Biochemist: How does a minibinder grip a surface where carboxylates, which are costly to pull from water, surround exposed hydrophobic side chains? That is the problem posed by this bacterial DUF2185 domain-containing protein.

Target: MLNQIQIAGLPKPMDSWPFDQSPDCAVITLRQILDGTAAILEVSHDSDDHGWQFMTPGDPKEEDLVLICFSHLIELDSSLLELAQLEPGWIATRVSPGKPWRCEPNPDEAR

Starting binder: PPEYSQEDIFLNRLRKFFKRAIEKTGISKEEIIKILEDKIEEAKKSSEPNAKYQISALKRLIEELKQ

Predicted structure:
């Protein structure tokens, strides 16, 4: 007899994927985030297309951009799962990794 | 929400990223095109499951910048 729980496997946060964009969708990050010399400190959830941006607050060089899938970025930094409920049109910021996210309406979308 | 494809959403991320880069640093369109061309070559070597539409979006942005 197939065990439906066993077929579903572990608790399925990735199968039930908590974000409103596919785990396979492409996202923008930076080389220094991938190699661990910088951290994601800003996340915006855009109201126009419900896209997600992951940033450091500095002025990163455009040549440092790296393109990966959303699920891969979550594997790299699972603290981003805390932001699954961040509303479109909002931005989340934190002082450093391990500190709480502060969420607010994104000023760039305020009018 | 609108019916955007994943490629279209990704293209929007690229547009927003480089629009901000132009505003903050004054990087030229020609410099951006070279960066996008390098990312296309990287994506051709990538095992990412969506590299194909990444390449398509990158090419579409290059075309937009040339106009």
């Amino acid at each position: 007899m197939l065990n439906q729980i066993q077929i579903a496997g572990l608790p399925k946060p990735m199968d039930s994927w908590p974000f409103d964009q596919s785990p396979d969708c492409a996202v923008i990050t930076l080389r220094q985030i991938l190699d661990g010399t910088a951290a994601i400190l800003e996340v915006s959830h855009d109201s126009d297309d419900h896209g997600w941006q992951f940033m450091t607050p500095g002025d990163p060089k455009e040549e440092d951009l790296v393109l990966i899938c959303f699920s891969h970025l979550i594997e790299l930094d699972s603290s981003l799962l805390e932001l699954a409920q961040l509303e479109p049109g909002w931005i989340a910021t934190r002082v450093s990794p391990g500190k709480p996210w502060r969420c607010e309406p994104n000023p760039d979308e305020a009018r | 929400p609108p019916e955007y494809s994943q490629e279209d959403i990704f293209l929007n991320r690229l547009r927003k990223f480089f629009k901000r880069a132009i505003e903050k640093t004054g990087i030229s369109k020609e410099e951006i095109i070279k960066i996008l061309e390098d990312k296309i070559e990287e994506a051709k070597k990538s095992s990412e499951p969506n590299a194909k539409y990444q390449i398509s979006a990158l090419k579409r942005l290059i075309e937009e910048l040339k106009q």

Structural biologist: The binder lays its first helix across that surface, supported by two others. All the structures and binding effects here come from computation, not experiment.

Biochemist: Binder T25, in helix 1, only grazes target E62. What does T25K do?

Structural biologist: Predicted affinity decreases, so the parent stays. The lysine forms a salt bridge with target E62, touches D59 and hydrogen-bonds to the P60 backbone. However, binder F17 loses target I28, perhaps a poor exchange.

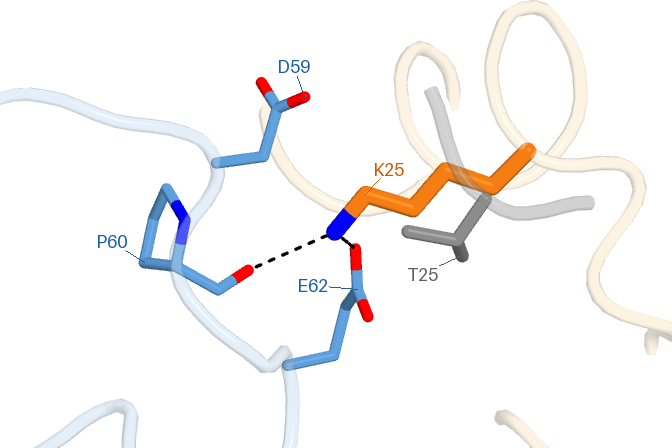
T25K beside target D59, P60 and E62, with the old side chain gray, the new one orange and target residues blue. Dashes in these pictures mark polar contacts in a single prediction; only those that persist from model to model count as bonds in the text.

Biochemist: And F10Y/K39Q? Binder F10 rests on target A26 and L67, while K39, in helix 2, contacts target L65 and its backbone, near the like-charged R31.

Structural biologist: A large predicted loss, with no reliable binding pose. Burying a hydroxyl or losing the lysine's contacts could each be responsible.

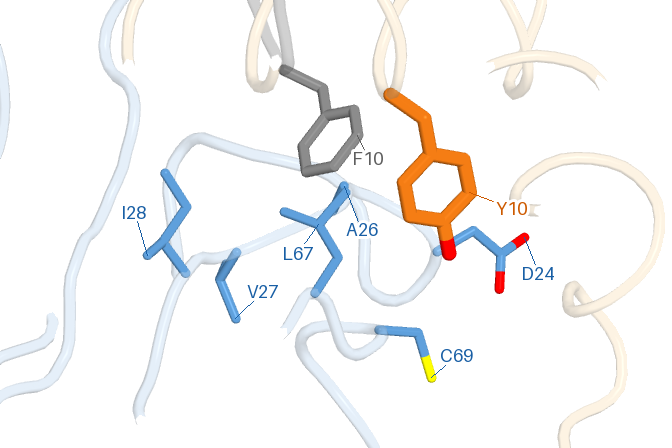
F10Y with target A26, I28, L67 and nearby residues.

Biochemist: What about R13Q/P49K? Binder R13 lies against target I28 and G51 and pairs with D49; the binder's loop residue P49 brushes target D24.

Structural biologist: This variant is predicted to stabilize the complex and becomes the parent. Q13 hydrogen-bonds to target D46 and D49, and K49 rests against target D24. Binder K16 gains a salt bridge to target D49, and binder R20 a hydrogen bond to target Q53. The polar network may fit better, though neither change is isolated.

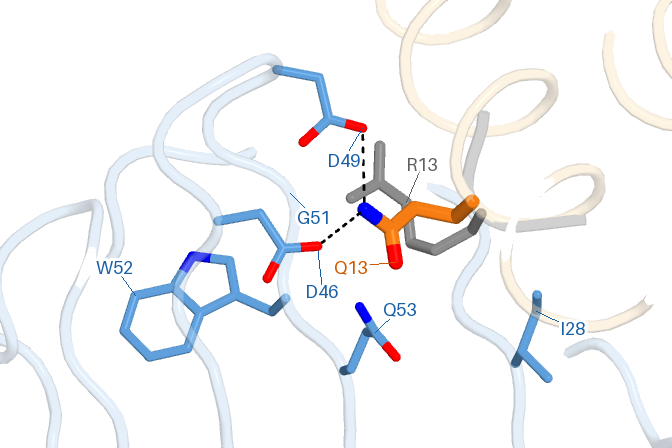
R13Q with target D46, D49, G51 and nearby residues.

Biochemist: Then R20K/Y53W? Binder R20 has that hydrogen bond, and Y53, in helix 3, touches target A26 and bonds to its backbone.

Structural biologist: Predicted affinity decreases sharply. K20 hardly reaches target Q53, and W53 shifts onto target C25. Both hydrogen bonds disappear, and either could matter.

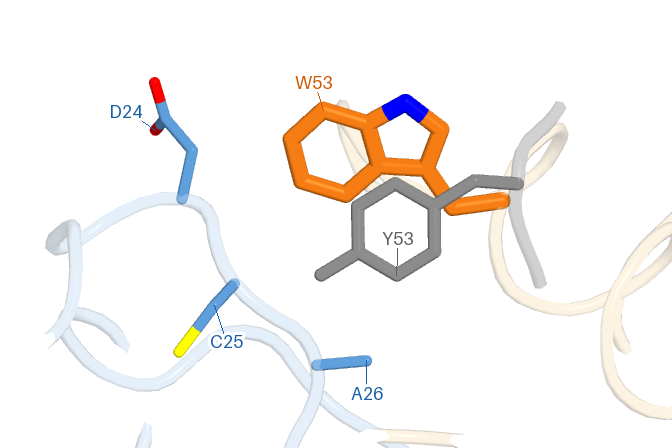
Y53W with target D24, C25 and A26.

Biochemist: Binder Q54, also in helix 3, sits against target A26. How does Q54K fare?

Structural biologist: It is predicted to destabilize the complex. The lysine touches target A26 and L67, plausibly bringing a charge into nonpolar surroundings.

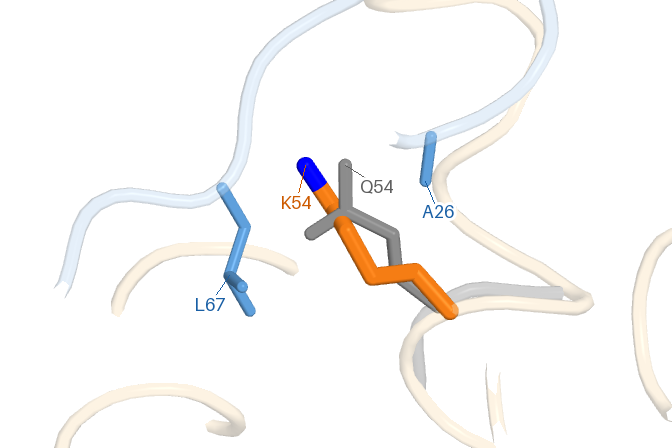
Q54K with target A26 and L67.

Biochemist: Consider Q13W/F17L. Binder Q13 bonds to target D46 and D49, and F17 covers target I28, L30, E62 and L65.

Structural biologist: The predicted loss is large. W13 lies on target V27, I28 and Q53 without the aspartate bonds, while L17 keeps only I28. The pair probably sacrifices both polar recognition and hydrophobic coverage.

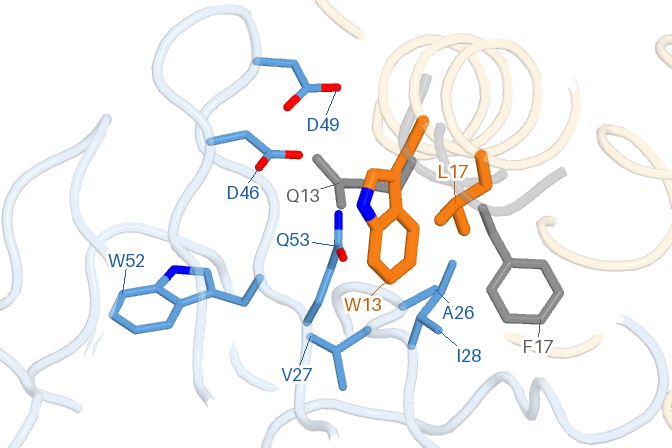
Q13W/F17L with target I28, D46, D49, Q53 and nearby residues.

Biochemist: Binder N50, in helix 3, touches target A26 and bonds to the D24 backbone. What happens with N50W?

Structural biologist: Predicted affinity decreases steeply. Tryptophan trades those contacts for target C69, and binder K39 loses its contact with target L67. The ring may be too bulky here.

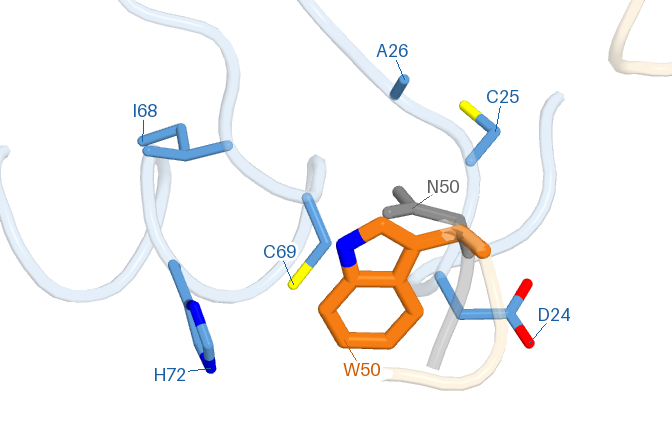
N50W with target D24, A26, C69 and nearby residues.

Biochemist: And I27V/Y53D? Binder I27, in a loop, leans on target E62, and Y53 holds target A26.

Structural biologist: That gives a predicted loss. V27 still touches E62, but D53 finds no lasting partner, and binder Q54 also loses A26. I suspect the aspartate, which replaces a ring with negative charge near an acidic surface.

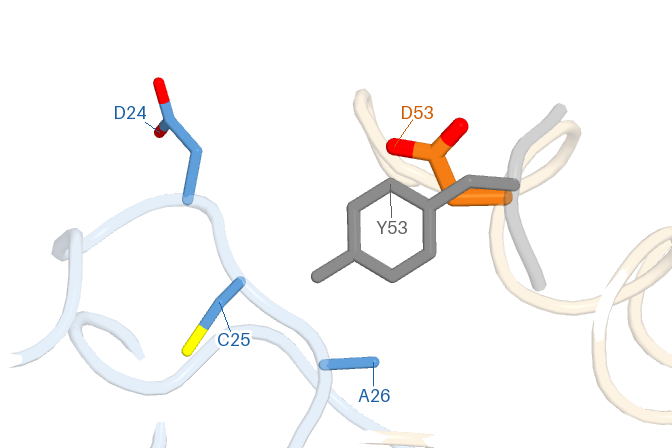
Y53D with target D24, C25 and A26.

Biochemist: What of R20Q/A21L? Binder R20 bonds to target Q53, and A21 sits against target E62.

Structural biologist: It is predicted to destabilize the complex substantially. Q20 has no persistent contact. L21 spreads over target P60, K61 and E62, while binder F18 and T25 lose E62. Crowding, the missing arginine, or both could explain it.

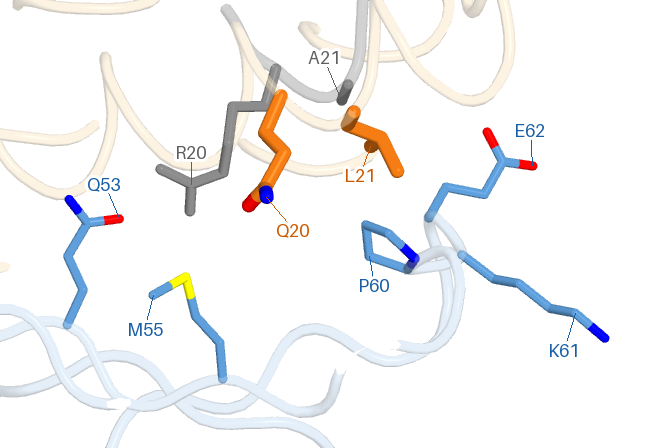
R20Q/A21L with target Q53, P60, K61, E62 and nearby M55.

Biochemist: Suppose binder N50, with its contacts to target D24 and A26, changes by N50S.

Structural biologist: Predicted affinity increases, and this becomes the parent. Serine only skims those residues, but binder K49 gains a salt bridge to target D24, and F17 reaches target P60. A smaller side chain may let its neighbors settle, although that bridge also appears in variants with predicted losses.

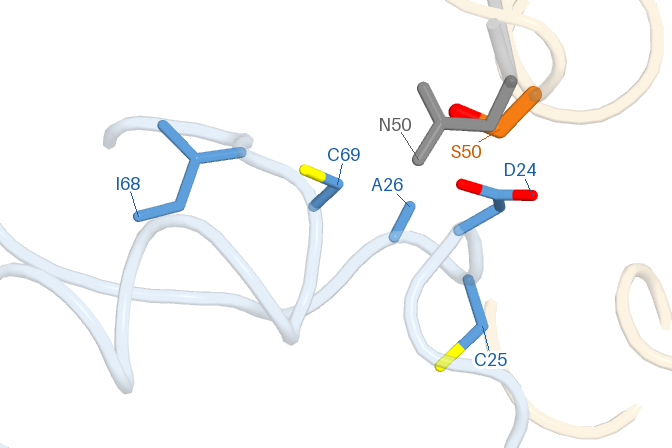
N50S with target D24, A26 and nearby residues.

Biochemist: In this parent, binder T25 hydrogen-bonds to target E62. What does T25K do here?

Structural biologist: Again there is a predicted loss. Lysine pairs with target D59 and E62 and bonds to the P60 backbone, but binder F17 loses target P60, and K39 loses target L67. Exposed salt bridges may not repay the disturbed packing.

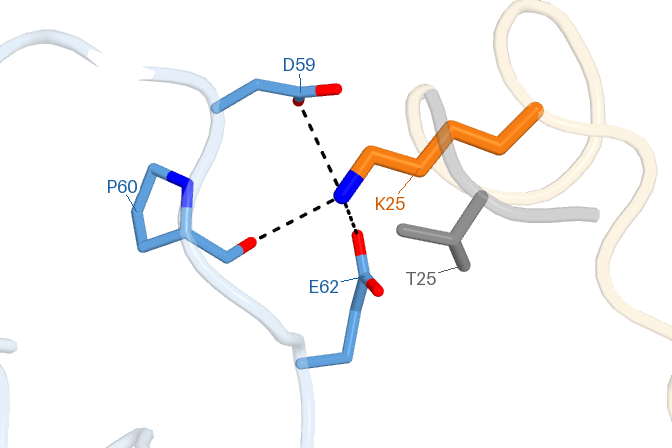
T25K with target D59, P60 and E62.

Biochemist: How about I9V/I27V? Binder I9, in helix 1, touches target D49, and I27 touches target E62.

Structural biologist: A predicted gain makes this the parent. Both valines keep those partners. Binder I35 adds target E63, while F17 loses target P60 and A21 eases off target E62. The contacts offer no clear explanation, and neither change can be credited alone.

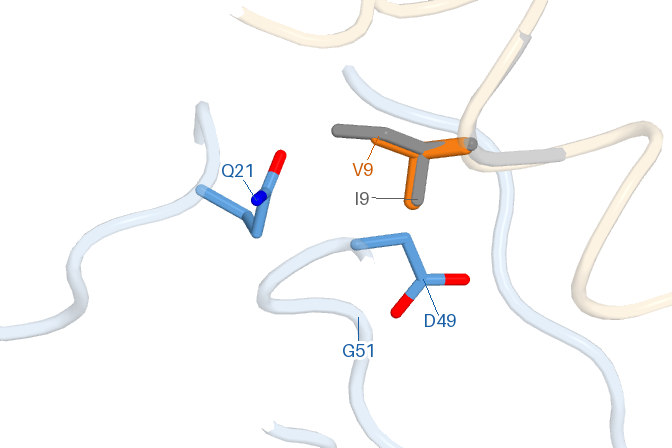
I9V with target Q21, D49 and G51.

Biochemist: Take N12S/A21Q. Binder N12 hydrogen-bonds to target D48 and D49, and A21 now scarcely meets target E62.

Structural biologist: The pair is predicted to destabilize the complex. S12 keeps only D49. Q21 bonds to target E62 and the P60 backbone, but binder Y4 loses target D48, and K24 loses target D59. A weaker hold on the aspartates may outweigh the new bonds.

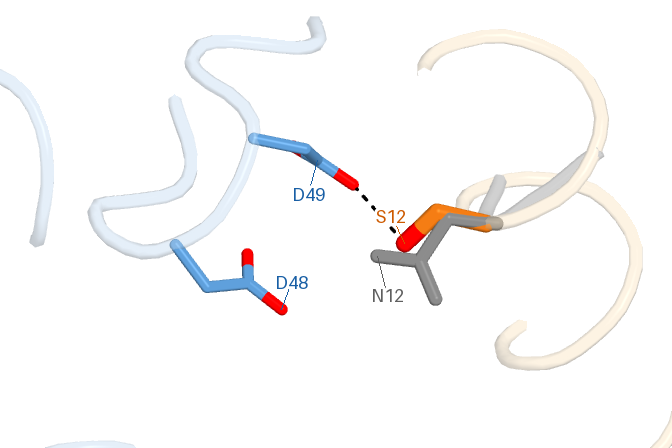
N12S with target D48 and D49.

Biochemist: And F10R/Q13I, where binder F10 covers target A26 and L67, and Q13 bonds to target D46 and D49?

Structural biologist: Predicted affinity decreases greatly, and no dependable pose emerges. Presumably charge suits the hydrophobic patch poorly, and isoleucine cannot hydrogen-bond to the aspartates, but their shares are unknown.

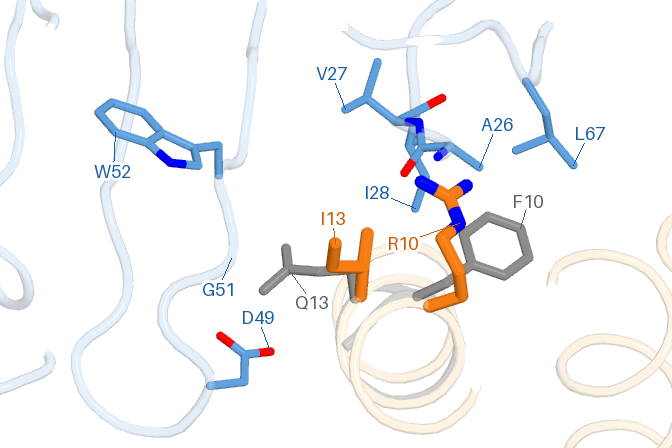
F10R/Q13I laid onto the parent's pose, with target A26, D49, L67 and nearby residues.

Biochemist: Binder Q54 still rests on target A26. What does Q54V give?

Structural biologist: A predicted loss. Valine makes only faint contact with target A26 and L67, and binder Q13 loses both aspartate bonds. With lysine also disfavored, this position may need glutamine's combination of reach and neutrality.

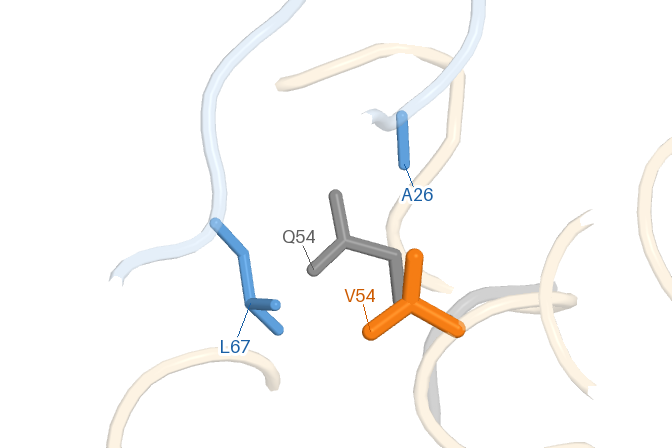
Q54V with target A26 and L67.

Biochemist: Binder D38, in helix 2, has no lasting target contact. What about D38E?

Structural biologist: Predicted affinity is essentially unchanged, so the parent stays. Glutamate likewise finds no partner, as might be expected for a conservative change outside the interface.

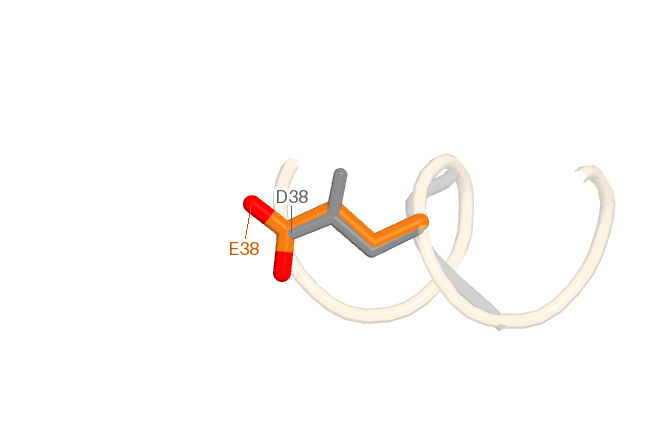
D38E, with no target residue close enough to be drawn.

Biochemist: Which design comes out best overall?

Structural biologist: The one carrying I9V/R13Q/I27V/P49K/N50S, which shows a large predicted gain over the start and a confidently modelled interface.

Final binder: PPEYSQEDVFLNQLRKFFKRAIEKTGVSKEEIIKILEDKIEEAKKSSEKSAKYQISALKRLIEELKQ

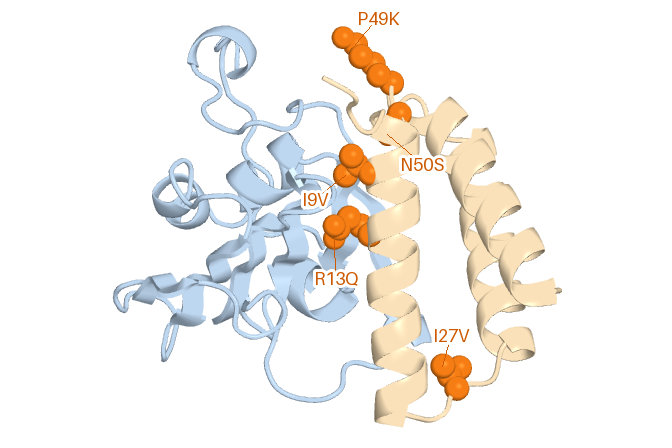
The final complex, with the target pale blue, the binder pale orange and side chains that differ from the start as orange spheres.

Biochemist: So what does this target want from a binder?

Structural biologist: The predictions favor a hydrophobic center with well-placed polar groups around it. Binder F10, L14, F17 and F18 together cover target A26, I28, L30, L65 and L67. Binder N12 and Q13 donate hydrogen bonds to the cluster of target D46, D48 and D49, while K16 supplies positive charge. Binder R20 reaches target Q53, K49 pairs with target D24, and K39 and Y53 bond to the backbone of target L65 and A26, respectively.

On the binder, they also favor small S50, neutral Q54, T25 and, as a pair, valines at 9 and 27. Avoid bulk at 50, lysine at 25, and lysine or valine at 54. Replacing F10, F17, R20 or Y53, or enlarging A21, looks risky, though that evidence comes only from paired changes. Even on this acidic surface, an extra salt bridge does not guarantee a predicted gain.